The target was a Rho family GTPase from Entamoeba.

Target sequence: MTKKESISQINIVVLGDSKAGKTALLITYRDGKFPRDYIPIMFDGVELDKTYREKEYHVVIKDCSGMEDYECLRKSLYMDANFFVICYSIDKPDSLKRVESTWVPEIQHQNSNAPIILVGTKKDLRKKKNRQETIEEEEGYDVARRIKNGFYTEISALNEEGITELFNGVFEMFRAQEKPKKNKKEKCIIC

Starting minibinder sequence: SREREERDLEAVLAFAPWFRRQLAYNYGGGSDAVPLSPEMEEVAEFLQAEFERARRELAELRRQQ

Predicted complex (target, then binder):
């Protein structure tokens, strides 16, 4: 009996302000449900195996936002990343400003080619009566289009919305990046 | 199995509108928009072909019911 394919590893670095919803996103992705209790302050991340389209992936996600004192480790993780996910909270305009002033420059100094997915978190807050304090989706797209290989999506960890789509997008882009050349037809004789 | 194949095709097709919105925004951006790298343009071309194939295959599976 042969094992299916060798397991591919996908390295993801998550960045964003401490209140930008990174930990809730990661826990909800790992557990399939929103954490109802206290959400801890975390820089660790998650590591899990996923099957997508009949292939198995080892997904390694590291939250690098609090690694000020670990420059060598942070640098190594950035250089090895296949994807970056930058979170901002749609109710905190300064968290979006720091995407361009802090997070994107840090990433692209170390890794200028990997896709950067900008994630507007807490989109459930747009449905609240006090909606005047939220960033509109169009503004998030405007920021993402200024980022080399930038993409944009929005999520609500509370409502468990958008997280599956985000990671399916990661799987599809990763799969497309690893697609080899078409080589099966080199021996077609006189078909 | 057929059920698993259908779920995989549905997952691909659920992703397509999301990815097309990203491309439309980047492609239609103003002078401050940053174009995709050549490598990501190849990814985008591959994915567009994958979406068309998945649409066709799902329709065929559903006709065989």
């Amino acid at each position: 009996m042969t094992k299916k394919e060798s397991i591919s590893q996908i390295n993801i670095v998550v960045l964003g302000d401490s209140k930008a919803g990174k930990t809730a996103l990661l826990i909800t992705y790992r557990d399939g449900k929103f954490p109802r209790d206290y959400i801890p302050i975390m820089f660790d991340g998650v590591e899990l195996d996923k099957t997508y389209r009949e292939k198995e992936y080892h997904v390694v996600i590291k939250d690098c936002s609090g690694m000020e004192d670990y420059e060598c480790l942070r640098k190594s993780l950035y250089m090895d990343a296949n994807f970056f996910v930058i979170c901002y909270s749609i109710d905190k305009p300064d968290s979006l400003k720091r995407v361009e002033s802090t997070w994107v420059p840090e990433i692209q100094h170390q890794n200028s080619n990997a896709p950067i997915i900008l994630v507007g978190t807490k989109k459930d807050l747009r449905k609240k009566k006090n909606r005047q304090e939220t960033i509109e989706e169009e503004e998030g797209y405007d920021v993402a289009r200024r980022i080399k290989n930038g993409f944009y999506t929005e999520i609500s960890a509370l409502n468990e919305e958008g997280i599956t789509e985000l990671f399916n997008g990661v799987f599809e882009m990763f799969r497309a990046q690893e697609k080899p050349k078409k080589n099966k037809k080199e021996k077609c004789i006189i078909c | 199995s057929r059920e698993r194949e259908e779920r995989d095709l549905e997952a691909v097709l659920a992703f397509a509108p999301w990815f097309r919105r990203q491309l439309a925004y980047n492609y239609g951006g103003g002078s401050d928009a940053v174009p995709l790298s050549p490598e990501m343009e190849e990814v985008a071309e591959f994915l567009q072909a994958e979406f068309e194939r998945a649409r066709r295959e799902l329709a065929e599976l559903r006709r065989q019911q």

All structures here were computer models, and every effect on binding was predicted from them rather than measured.

## Step 1: Q22N

With Q22N, the binder ranked above the starting design in predicted binding. Gln22, in the binder's first helix, had rested against target Phe151 and Tyr152 and hydrogen-bonded to the Tyr152 backbone. Asn22, one methylene shorter, kept that bond while lying against target Tyr141 and Phe151. Binder Trp18 also gained contact with target Gly169 and Met173, and binder Arg4 with target Glu54. The shorter amide may have let the helix settle more snugly. This variant became the template for further replacements.

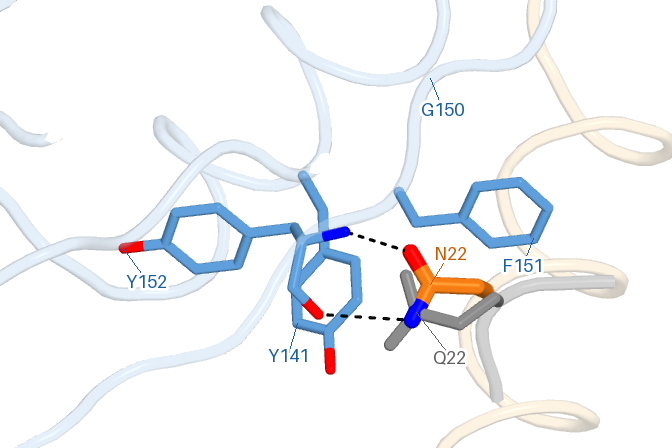
Q22N, with the old side chain in gray, the new one in orange, and target Tyr141, Phe151 and Tyr152 in blue. Only one of the repeated predictions is pictured each time, with dashes for its possible hydrogen bonds; some don't hold up in repeat predictions, and the text doesn't count them.

## Step 2: A33S

The predicted verdict on A33S was that binding held steady. In the binder's loop, Ala33 had leaned on target Arg145, and the serine hydroxyl formed a hydrogen bond to that residue instead. Such a bond competes with water, which could explain the lack of net gain. The template kept Ala33.

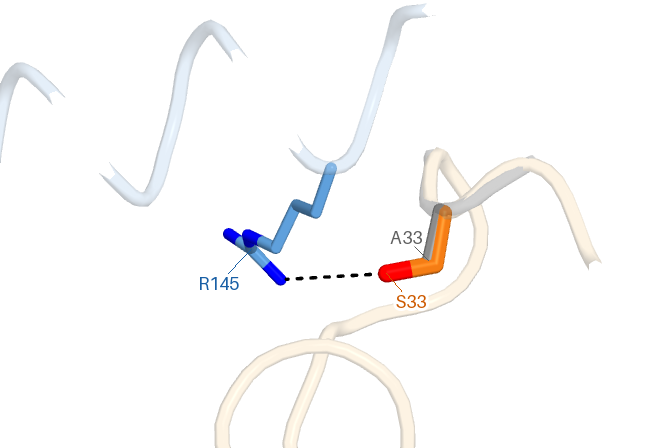
A33S beside target Arg145.

## Step 3: N22H

The N22H variant was expected to bind the target more weakly than the template. His22 still touched target Phe151, but it left Tyr141 and hydrogen-bonded to the backbone of Gly150 in place of Tyr152. The bulkier ring apparently could not reproduce the amide's geometry, and Asn22 was retained.

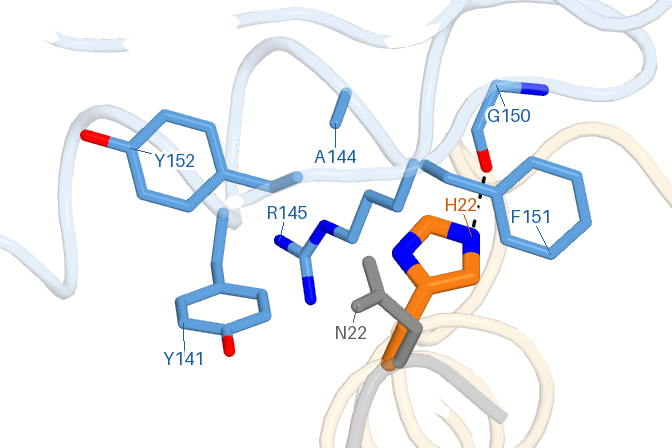
N22H among target Tyr141, Gly150, Phe151 and Tyr152.

## Step 4: E45D

With E45D, the binder stood level with the template in modelled affinity. Neither glutamate nor the shorter aspartate made lasting contact with the target from this site in the second helix, and the charge was conserved. Binder Trp18 lost touch with target Gly169 at no evident cost. The replacement was not carried forward.

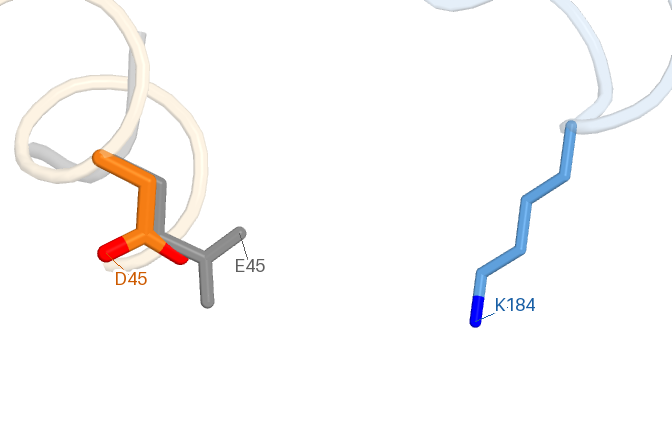
E45D, shown with target Lys184.

## Step 5: L36K

For L36K, the computed verdict was weaker binding. Leu36, in the binder's loop, had only grazed target Asn149 and Phe151, whereas lysine lay against Phe151 and hydrogen-bonded to the Gly150 backbone. Contacts appeared elsewhere too, including binder Val34 with target Ile147, so the contacts did not explain the decline. Partly burying a charge near the target's basic residues may have cost more than the new bond returned. Leu36 stayed.

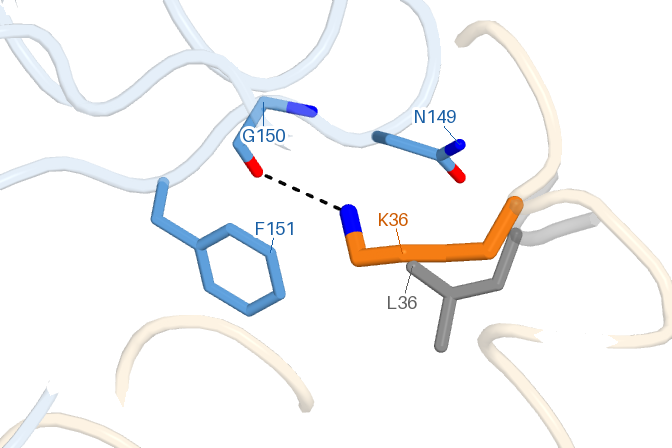
L36K next to target Asn149, Gly150 and Phe151.

## Step 6: D32R

One would have expected the D32R variant to hold the target less tightly than the template did. Asp32 in the binder's loop had formed salt bridges with target Arg145 and Arg146. Arginine lost these and merely brushed Arg145. Reversing the charge probably turned attraction into repulsion, which new contacts between binder Trp18 and target Tyr152 did not offset. The aspartate was kept.

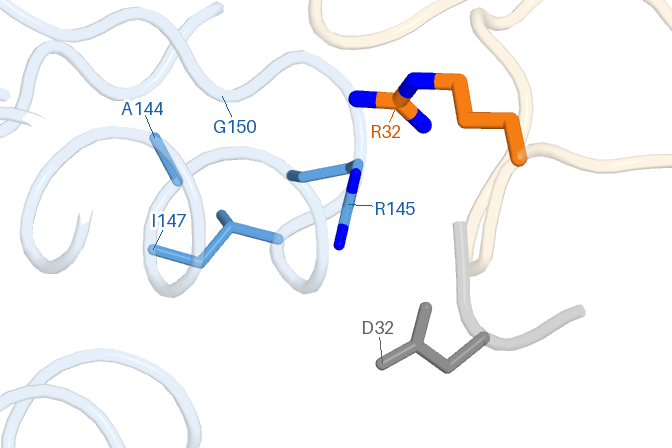
D32R, with the old binder laid onto the new pose, near target Ala144, Arg145, Ile147 and Gly150.

## Step 7: N22L and L47M

With N22L and L47M together, the binder fell far below the template in predicted binding. Leu22 fitted against target Tyr141, Gly150 and Phe151, but had no side-chain amide to bond with the Tyr152 backbone. In the binder's second helix, Met47 preserved leucine's contacts with target Glu172 and Met173 but lost Ala176. The missing hydrogen bond was a plausible cause, given step 3, although the effects of the two replacements could not be separated. Neither was adopted.

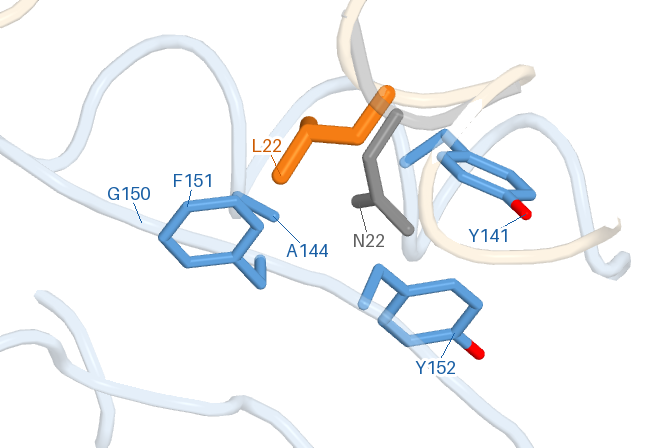
N22L among target Tyr141, Gly150, Phe151 and Tyr152.

## Step 8: E45P

The modelled verdict on E45P was a large loss of binding strength. Like glutamate and aspartate, proline made no persistent target contact here, and the parting of binder Trp18 from target Gly169 had been harmless in step 4. The likelier cause lay within the binder. Proline lacks the backbone NH needed for helical hydrogen bonding, and it may have distorted the helix that presented Val43, Phe46 and Leu47 to the target. Glu45 remained.

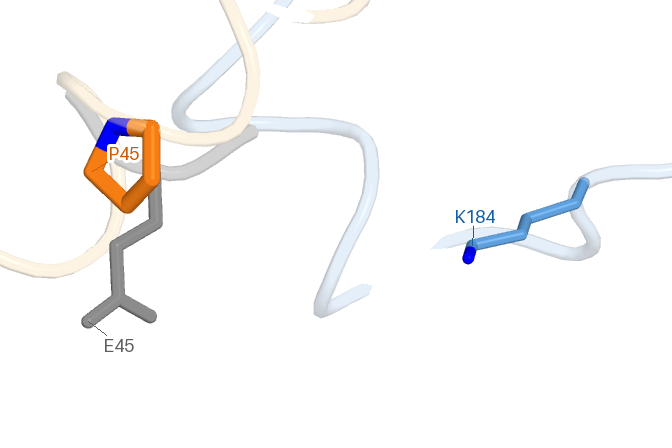
E45P, shown with target Lys184.

## Step 9: A11Q

The A11Q variant was expected to bind about as tightly as the template. Ala11, in the first helix, had sat against target Tyr52, while the longer, polar glutamine only skimmed Tyr52 and Arg53. The site seemed to have room for a larger side chain, but glutamine made little use of it. The template was unchanged.

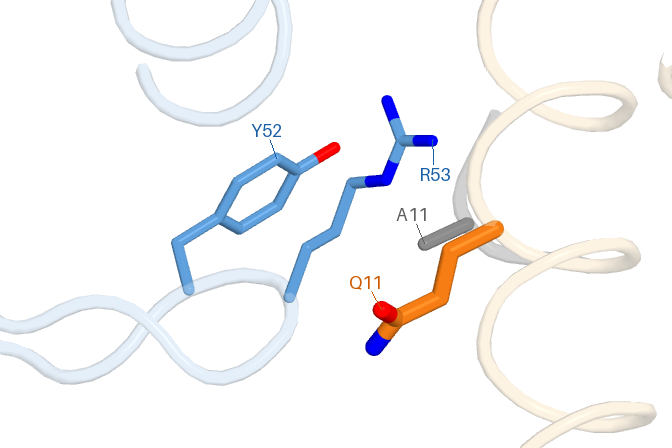
A11Q beside target Tyr52 and Arg53.

## Step 10: N22V

With N22V, the binder ranked below the template in computed affinity. Valine touched only target Phe151, giving up both the Tyr141 contact and the bond to the Tyr152 backbone. Its branched side chain is also poorly suited to a helix. Histidine, leucine and valine had all lost that bond, whereas glutamine and asparagine made it, suggesting that the site called for an amide. Asn22 again stayed.

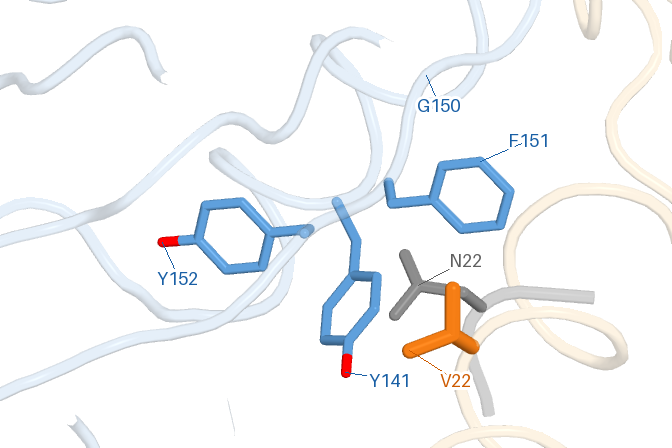
N22V facing target Tyr141, Phe151 and Tyr152.

## Step 11: F19M and V34E

For F19M combined with V34E, predicted binding worsened. Met19 in the first helix met target Phe151 and Met173, as phenylalanine had. Glu34 in the loop kept valine's backbone hydrogen bond to target Arg145 and its contacts with Arg146 and Lys148, and added Ile147. No lost contact therefore accounted for the result. Either trading a rigid ring for a flexible chain or partly shielding a carboxylate from water might have been responsible. Both replacements were dropped.

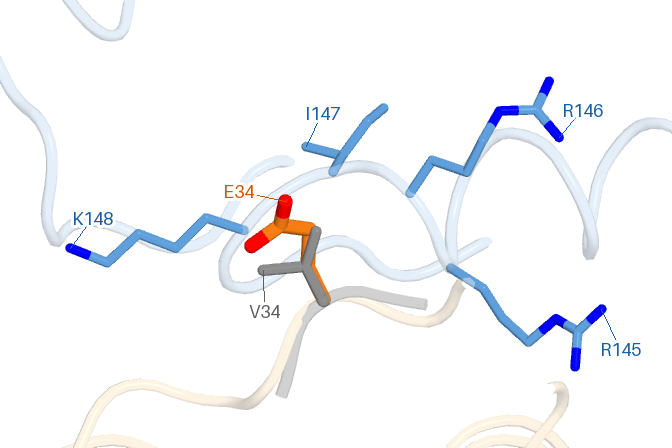
V34E along target Arg145, Arg146, Ile147 and Lys148.

## Step 12: E50H

One would have expected the E50H variant to match the template's affinity roughly. Glu50, in the second helix, had formed a salt bridge with target Arg53, and histidine made only glancing contact with target Arg53 and Glu172. Meanwhile, binder Trp18 gained a hydrogen bond to the backbone of target Tyr152. The bridge was perhaps worth little, or its loss was compensated. Histidine was not taken up.

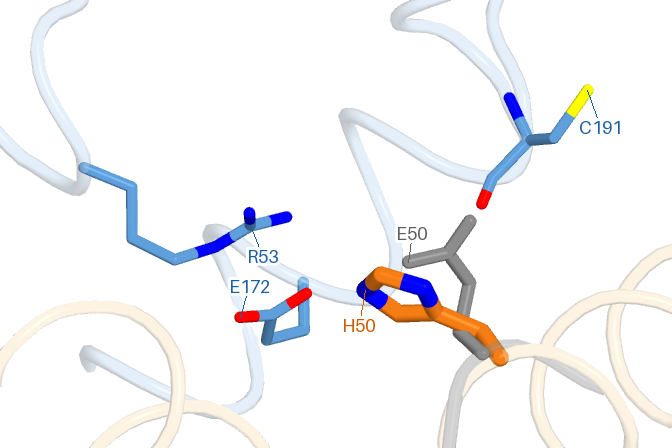
E50H near target Arg53, Glu172 and Cys191.

## Step 13: R21P and Y25F

With R21P and Y25F, the binder placed behind the template in modelled binding. Both original residues had reached from the first helix to target Tyr141. Pro21 kept that contact but lost arginine's salt bridge to target Glu137, while Phe25, lacking the hydroxyl, had no stable partner. Binder Trp18 also lost its hydrogen bond to target Thr153, and binder Asp32 its bridge to target Arg145. Proline may have disturbed the helix, but neither replacement was tested alone, and neither was kept.

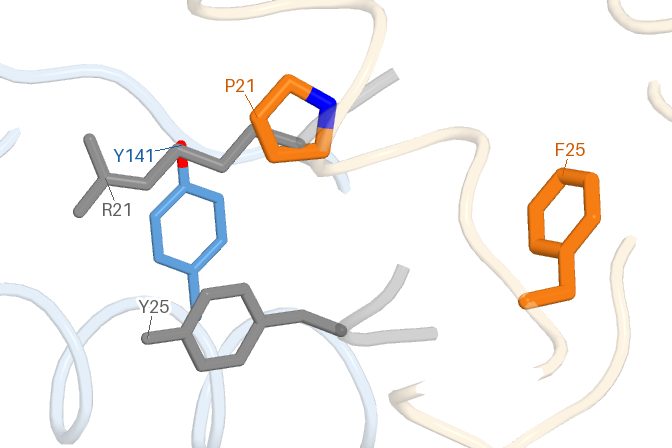
R21P and Y25F near target Tyr141, with the old binder laid onto the new pose.

## Step 14: E5L and E50Q

The computed verdict on E5L with E50Q was improved binding. Position 5, in the first helix, had no lasting target contact before or after. Gln50 exchanged the salt bridge with target Arg53 for a hydrogen bond to the backbone of Ile189, in the target's C-terminal tail. The binder's own Arg53 also met Ile189, and its Leu9 met target Ile190. Binder Trp18 switched its hydrogen bond from target Thr153 to the Tyr152 backbone.

Engaging the tail may have helped, though the credit could not be assigned to either replacement alone. Both joined Q22N in the new template.

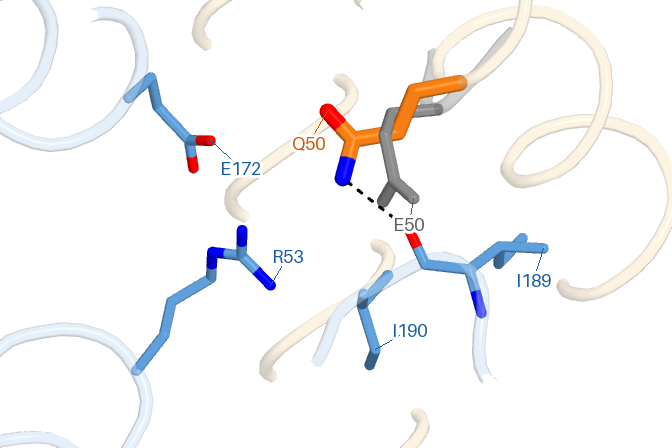
E50Q with target Arg53, Glu172, Ile189 and Ile190.

## Step 15: E42G

The E42G variant was expected to bind about as well as the new template. Glycine removed the salt bridge from Glu42, in the second helix, to target Lys181. An ion pair with a loop lysine often contributes little, as seemed to be the case here. The template retained Glu42.

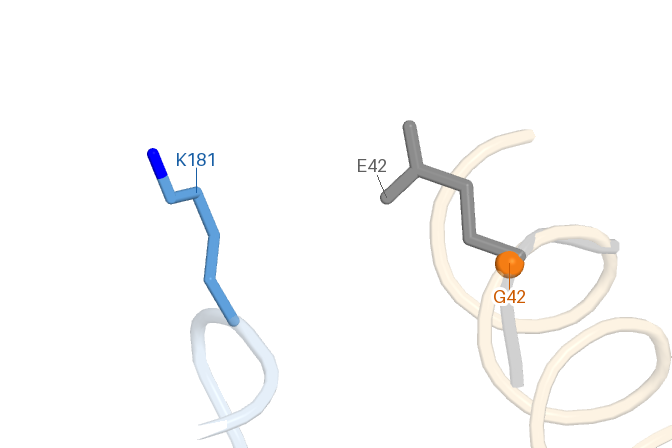
E42G opposite target Lys181.

## Step 16: A11L

With A11L, the binder moved ahead of the template in predicted affinity. In this template, Ala11 had touched only target Arg53, but leucine reached Tyr52 as well. A larger nonpolar side chain probably suited the tyrosine ring and the aliphatic stem of the arginine, which polar glutamine had only skimmed in an earlier template. The replacement was carried forward.

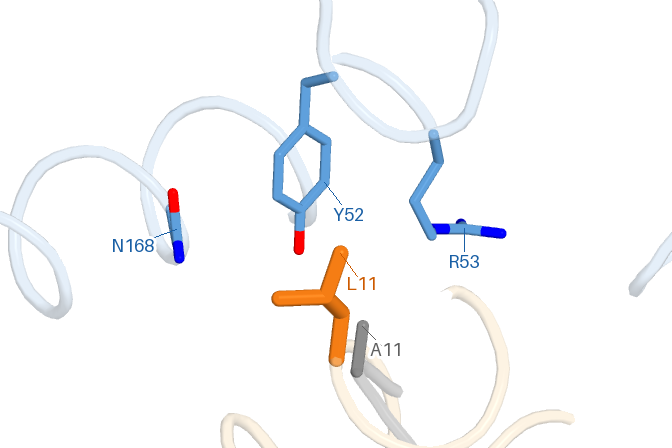
A11L with target Tyr52, Arg53 and Asn168.

## Step 17: M40S

For M40S, the predicted verdict was much weaker binding. Met40, early in the second helix, had nestled against target Asn149 and Phe151. Serine hydrogen-bonded to Asn149 but no longer reached Phe151. Binder Phe19 also parted from target Met173, binder Asn22 from target Tyr141, and binder Arg7 from its salt bridge with target Glu54. Methionine's nonpolar bulk appeared to help seat the wider interface, and Met40 was kept.

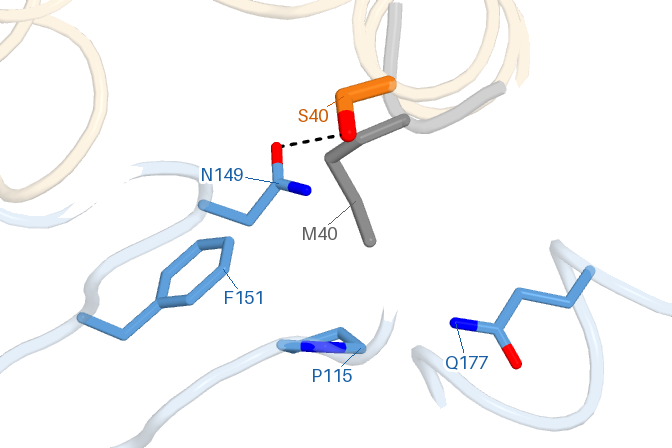
M40S among target Pro115, Asn149, Phe151 and Gln177.

## The final design

The best design carried E5L, A11L, Q22N and E50Q. It ranked far above the starting design in predicted binding, and its interface was modelled with confidence.

Final sequence: SRERLERDLELVLAFAPWFRRNLAYNYGGGSDAVPLSPEMEEVAEFLQAQFERARRELAELRRQQ

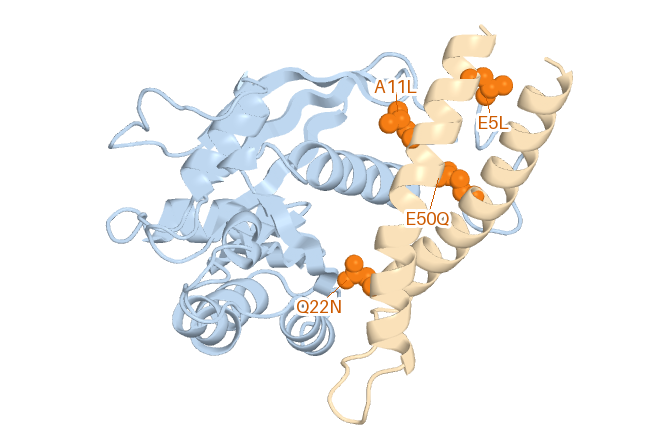
The final complex, with the target in pale blue, the binder in pale orange, and side chains that differ from the start as orange spheres.

The predictions favored a nonpolar core around target Phe151 and Met173, supplied by binder Trp18, Phe19 and Met40, with the clearest evidence for Met40. Binder Phe15, Val43, Phe46 and Leu47 extended that surface along the neighboring target helix. Beside the core, they favored a short amide at binder position 22 to bond with the target's Tyr152 backbone, and an acid at position 32 facing target Arg145 and Arg146. Toward the edge, they favored binder Leu11 against target Tyr52 and Arg53, and Gln50 near the target's tail, tested only together with Leu5.

The changes to avoid in the binder were proline within the helices at the sites tried, positive charge at loop positions 32 or 36, loss of the amide at 22, and a small polar residue at 40. The salt bridges from binder positions 42 and 50 appeared dispensable, and a new hydrogen bond did not by itself ensure tighter predicted binding.